Engineer: Which surface of the target is the binder meant to cover?

Analyst: A largely hydrophobic patch of a bacterial LysR family transcriptional regulator, formed by two helices, a short strand and nearby loops.

Engineer: The target sequence is: MLDWDDLRFFLAVARLGSLSGAAKQLHVAQSTVGRRLGSLEESLGVRLLNRTPDGYLPTMAGDQVR

The starting design, a helical minibinder, is: NNAGLSPSQRARRAAERLARPVLQRLFRIAVREFDQEKRDGSITKEEVARNMLMKLSIILDVADDFGPPFAPMARRFERLANRLIGGL

Backbone model:
């Protein structure tokens, strides 16, 4: 079941490009941000973020081969 | 023509490509939950409408974060949500 509040964590990470930056902005532990994103990804059935040299980026829906 | 794009620009292009399916899936889930709540009868029609409006506002915030190309989709979602609520 989708927890709609988890989208706040996705938006923060997408905007800031890092889990630690999002954690600081949202005033939570970095592990909380990671857990909330994992829950969101599970609910949507897709991976939403990948780690890259530039930080965290949204994934493409079909990006399976990494 | 990825050859001229910086890593940052490539990341933004990738994000833009993901935004449409993500927003469509979120709206589909919101509609499914609306229909389920309406049918279930466990909460009032006012609560069903409130929940749909809350979910719509989240979807619109996500669309706004991805930028202007997604505004027409967001407006369409808003119109559809309002029609659903009006039918309660």
């Amino acid at each position: 079941m989708l927890d709609w509040d988890d989208l706040r964590f996705f938006l923060a990470v997408a905007r800031l490009g890092s889990l630690s930056g999002a954690a600081k902005q949202l005033h939570v532990a970095q592990s909380t941000v990671g857990r909330r994103l994992g829950s969101l990804e599970e609910s949507l059935g897709v991976r939403l973020l990948n780690r890259t040299p530039d930080g965290y980026l949204p994934t493409m829906a079909g990006d399976q081969v990494r | 023509n990825n050859a001229g794009l910086s890593p940052s620009q490539r990341a933004r292009r990738a994000a833009e490509r993901l935004a449409r399916p993500v927003l469509q899936r979120l709206f589909r889930i919101a509609v499914r939950e609306f229909d389920q709540e309406k049918r279930d009868g466990s909460i009032t029609k006012e609560e069903v409408a409130r929940n749909m409006l809350m979910k719509l506002s989240i979807i619109l915030d996500v669309a706004d974060d991805f930028g202007p190309p997604f505004a027409p989709m967001a407006r369409r979602f808003e119109r559809l949500a309002n029609r659903l609520i009006g039918g309660l």

Analyst: Every structure and binding effect here is predicted from modelled interfaces; none is measured. The starting design has no reliable pose on the target. It is our first reference, the best design so far, against which each step is compared.

Engineer: Does the mutation S8Y make it a weaker binder?

Analyst: Not weaker, just equivalent in the prediction. Tyrosine adds an aromatic ring to binder helix 1, but the pose stays uncertain, and the reference is unchanged.

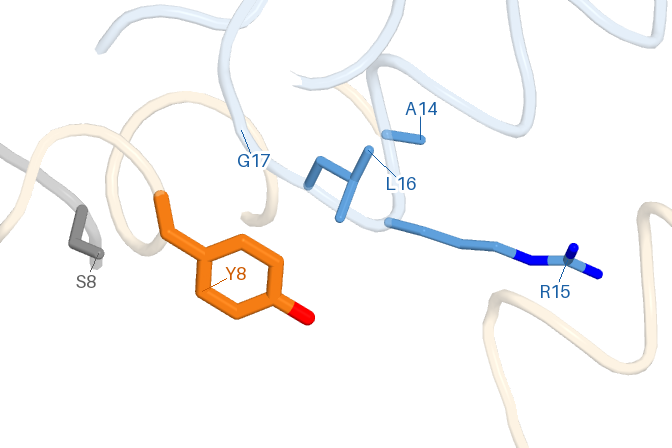
S8Y near target A14, R15 and L16, with the old binder overlaid on the new pose, the old side chain gray, the new one orange and target residues blue. These views use one predicted model apiece and draw its polar contacts as dashes; the text follows the consensus of the predictions, so the two can differ.

Engineer: Does K55F give better affinity than the reference?

Analyst: No, poorer predicted affinity. Binder helix 2 trades a positive charge for a hydrophobic ring, but neither design docks reliably, so contacts cannot explain the loss.

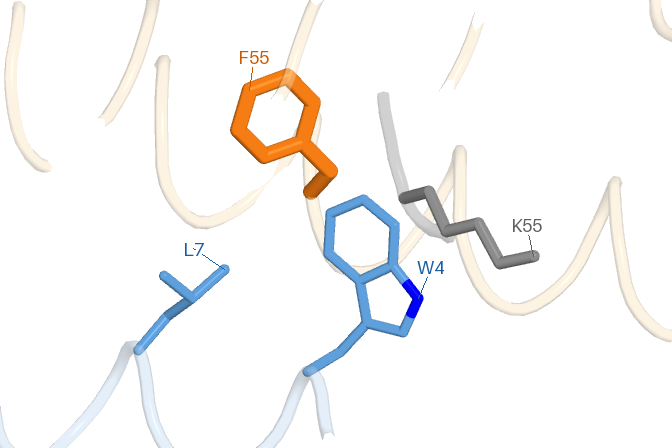
K55F with target W4 and L7.

Engineer: Are L18R, L26K and K55R together likely to strengthen binding?

Analyst: No, they are predicted to weaken it. Two helix 1 leucines become charged, which may remove useful hydrophobic surface, while position 55 stays positive. With no dependable pose, the three effects cannot be separated.

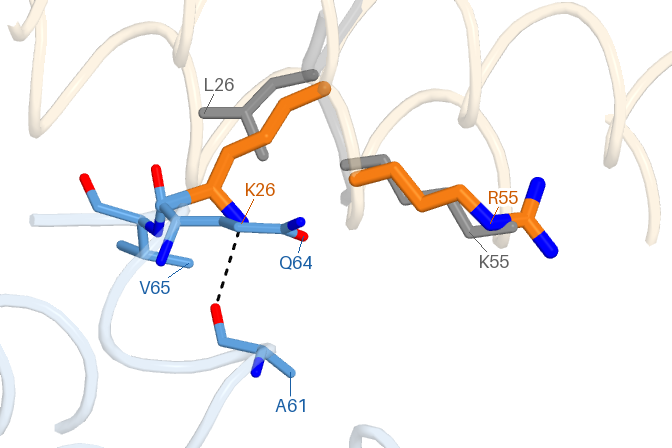
L26K and K55R with target A61, Q64 and V65, the old binder overlaid on the new pose.

Engineer: Does P7K weaken binding?

Analyst: No, predicted binding is equivalent. Lysine replaces a rigid proline early in helix 1, and the binder's placement remains unresolved.

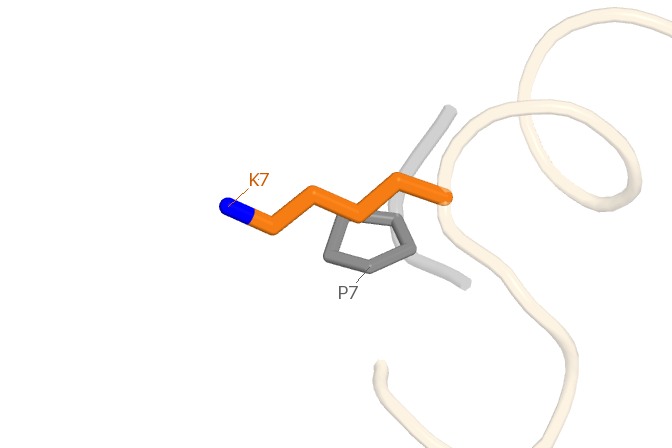
P7K, the old binder overlaid on the new pose, with no target residue close enough to draw.

Engineer: Do P7K, L26W and E33M improve on the reference's affinity?

Analyst: No, the computed affinity is poorer, again without a trustworthy pose. P7K alone is neutral, so suspicion falls on the bulky tryptophan or the lost negative charge further along helix 1.

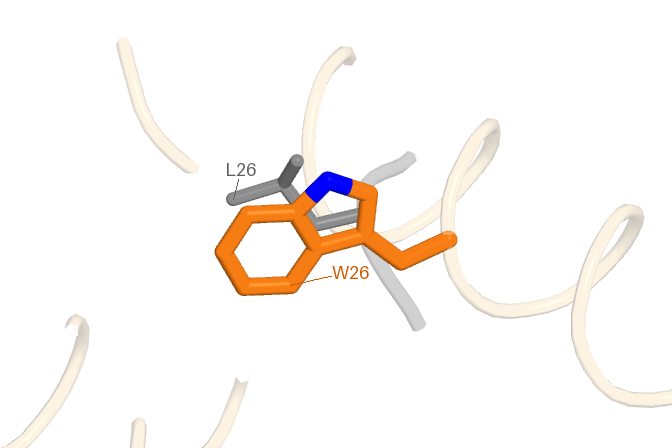
L26W, the old binder overlaid on the new pose, with no target residue close enough to draw.

Engineer: Is L26N likely to strengthen binding?

Analyst: No, the prediction is weaker binding. Asparagine is near leucine in size but polar, which suggests that hydrophobic character matters here, though no dependable contacts confirm it.

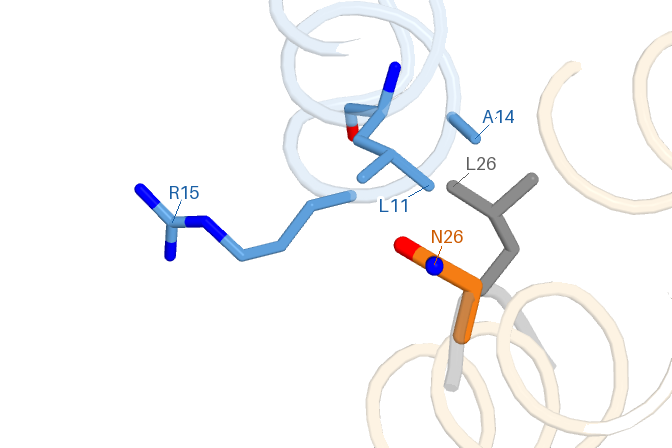
L26N with target L11, A14 and R15, the old binder overlaid on the new pose.

Engineer: Would E33F make a weaker binder?

Analyst: Yes, weaker as modelled. Phenylalanine lacks glutamate's charge and hydrogen-bond acceptors, but the unsettled pose leaves the cause open.

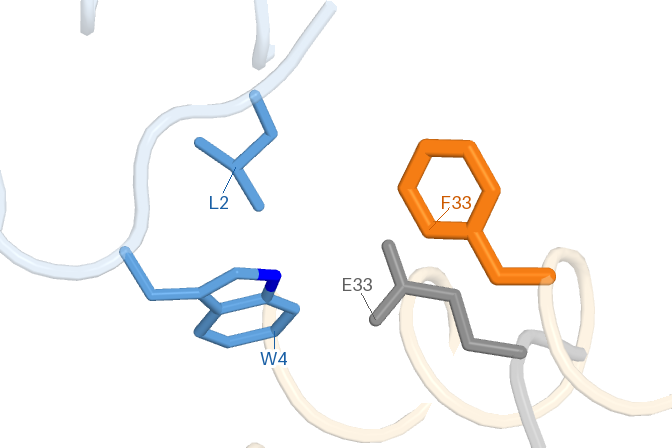
E33F with target L2 and W4.

Engineer: Does S8T give better affinity?

Analyst: No, about equal predicted affinity. Threonine keeps the hydroxyl, adds a methyl and makes no lasting contact with the target. The starting design remains the reference.

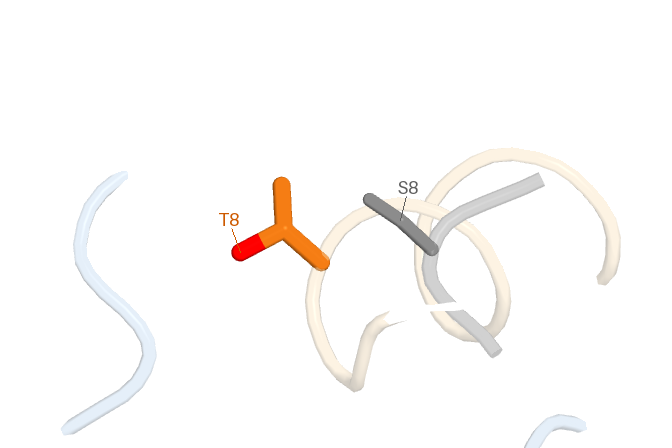
S8T, the old binder overlaid on the new pose, with no target residue close enough to draw.

Engineer: Is P21R likely to strengthen binding?

Analyst: Yes, by a large predicted margin, and it becomes the reference. The binder now has a well-defined pose, yet R21 has no persistent target contact. Proline lacks the backbone NH needed for helical hydrogen bonding, so removing it from the middle of helix 1 probably helps that helix present its neighbouring side chains.

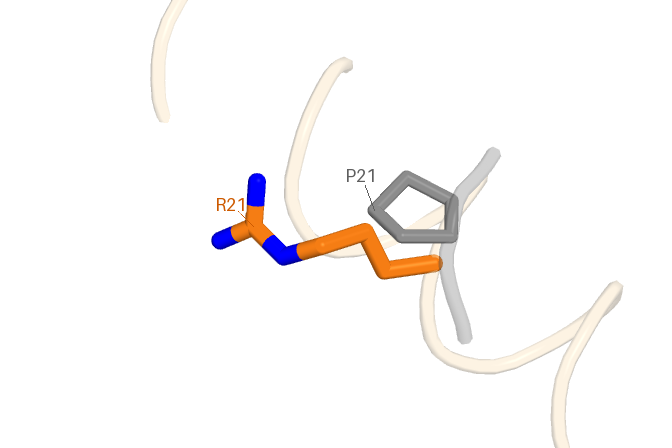
P21R, the old binder overlaid on the new pose, with no target residue close enough to draw.

Engineer: Does P69M weaken binding?

Analyst: Not weaker, just equivalent in the model. Neither proline nor methionine at this helix 3 position steadily touches the target, and the reference stays.

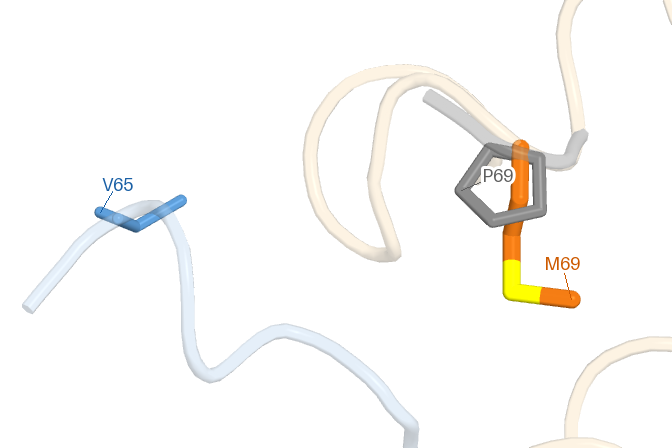
P69M with target V65.

Engineer: Do R12K, L26Y and A30I give better affinity than the reference?

Analyst: No, far poorer predicted affinity, and the defined pose is lost. In the reference, binder L26 rests against target W4, L7 and L44, binder A30 meets W4, and binder R12 has no steady partner. Larger side chains may crowd the fit around W4, though no single mutation is isolated.

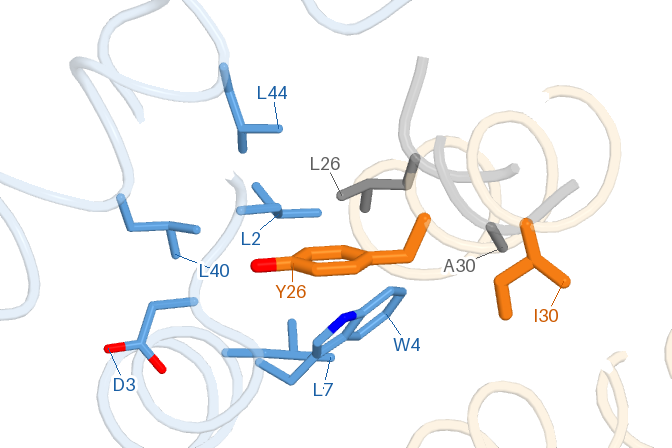
L26Y and A30I with target L2, W4, L7 and L44.

Engineer: Are A15L, E16R and L18Y likely to strengthen binding?

Analyst: No, they are predicted to weaken it greatly, leaving no reliable pose. Binder A15 and L18 both lie against target M60 in the reference, with L18 also reaching target V46, while binder E16 makes no stable contact. Added bulk beside M60 is a plausible cause, but the charge reversal could contribute.

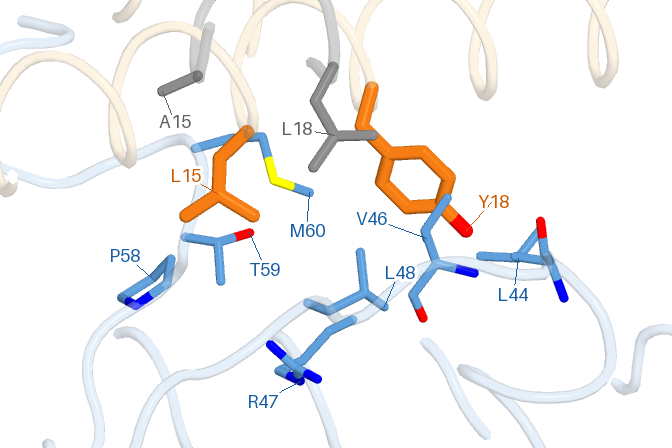
L18Y and A15L with target V46, T59 and M60, the variant overlaid on the earlier pose.

Engineer: Do I58L, D61Y and F70I make a weaker binder?

Analyst: No, an equivalent one by prediction, so they are not kept. On helix 2, L58 covers target W4 and L7 as isoleucine does. Y61 leans on target L11, where aspartate only grazes L11 and R15. Position 70 stays out of steady contact. The pose shifts: binder L18 swaps target V46 for L48, and binder V22 gains target F10 and L44, but binder I29 loses W4 and binder F66 loses F10. These gains and losses may cancel.

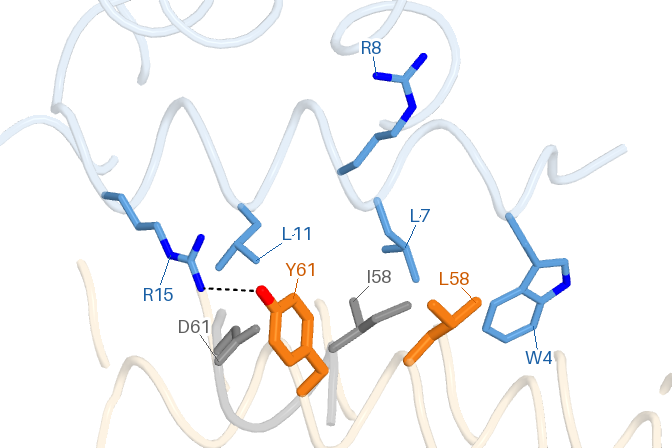
I58L and D61Y with target W4, L7, L11 and R15.

Engineer: Does R25I give better affinity?

Analyst: No, far poorer computed affinity, and the docking becomes uncertain. Binder R25 lies along target L44 and hydrogen-bonds to its backbone. Isoleucine is shorter and has no side-chain donor, so the loss probably reflects a missing polar anchor.

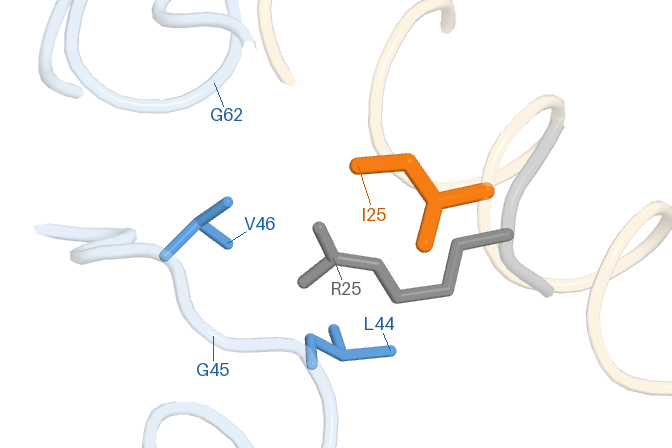
R25I with target L44, G45, V46 and G62.

Engineer: Is A15L alone likely to strengthen binding?

Analyst: No, it is predicted to weaken it, though less than the earlier trio containing it. Leucine keeps alanine's contact with target M60 and adds target Q64, while binder E33 gains target W4. The extra contacts don't explain the decline; perhaps leucine fits awkwardly.

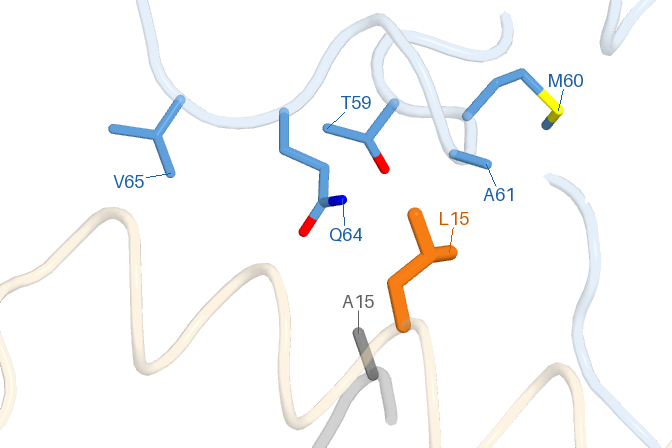
A15L with target M60, A61 and Q64.

Engineer: Do I29T, D65L and P69M weaken binding?

Analyst: Not weaker; far stronger in the prediction, and this becomes the reference. Binder D65 touches target L11 and forms a salt bridge with target R15. L65 gives up that bridge but nestles among target F10, L11, A14 and P58, a nonpolar group that suits leucine. T29 keeps isoleucine's contacts with target L2 and W4, and M69 still has no steady partner. Elsewhere, binder R25 now hydrogen-bonds to the target S43 backbone, binder L26 trades target L44 for L2, and binder D61 settles against L11. P69M alone is neutral, and D65L is an appealing explanation, but it is not separated from I29T.

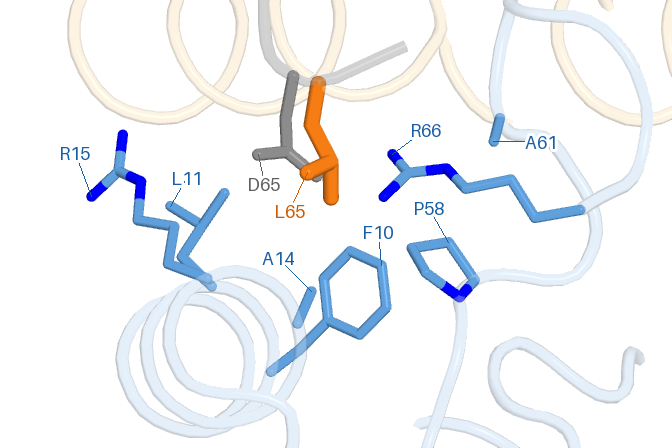
D65L with target F10, L11, A14, R15 and P58.

Engineer: Do R25T, K55L and F66G give better affinity than the reference?

Analyst: No, far poorer predicted affinity, with no convincing pose. In the reference, binder R25 engages target S43 and L44, and binder K55 lies against target W4. Binder F66 touches target F10 and M60, and its backbone hydrogen-bonds to that of target G62. Threonine lacks arginine's reach, and glycine removes the ring and may loosen helix 2, but the blame cannot be divided.

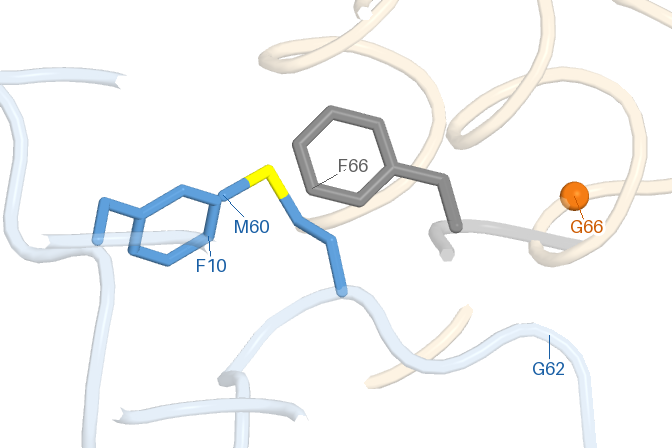
F66G with target F10, M60 and G62, the variant overlaid on the earlier pose.

Engineer: Which design comes out best overall?

Analyst: The one carrying P21R, I29T, D65L and P69M, which has a confidently modelled interface and far better predicted binding than the start. Its sequence is: NNAGLSPSQRARRAAERLARRVLQRLFRTAVREFDQEKRDGSITKEEVARNMLMKLSIILDVADLFGPMFAPMARRFERLANRLIGGL

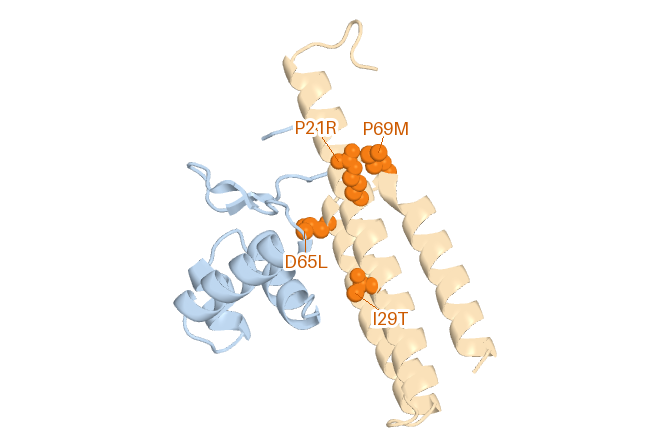
The final complex, with the target pale blue, the binder pale orange and side chains that differ from the start as orange spheres.

Engineer: So what does this target want from a binder?

Analyst: The predictions favor two helices covering its hydrophobic patch. Target W4 is surrounded by binder L26, T29, A30, K55, I58 and I59, with a hydrogen bond from E33. Binder L18, A19 and V22 cover target M60, while V62, L65 and F66 cover the area around target F10 and L11. Those positions suit mostly nonpolar side chains, aliphatic ones plus the ring at 66. At the edges, the models favor a long hydrogen-bond donor at binder 25 for the target backbone at S43 or L44, and they place binder D61 in a salt bridge with target R15.

They argue against proline at binder 21, isoleucine at 25, asparagine at 26, leucine at 15 and phenylalanine at 33 or 55. Extra bulk at 18, 26 or 30 and glycine at 66 also look risky, though that evidence comes only from combined mutations.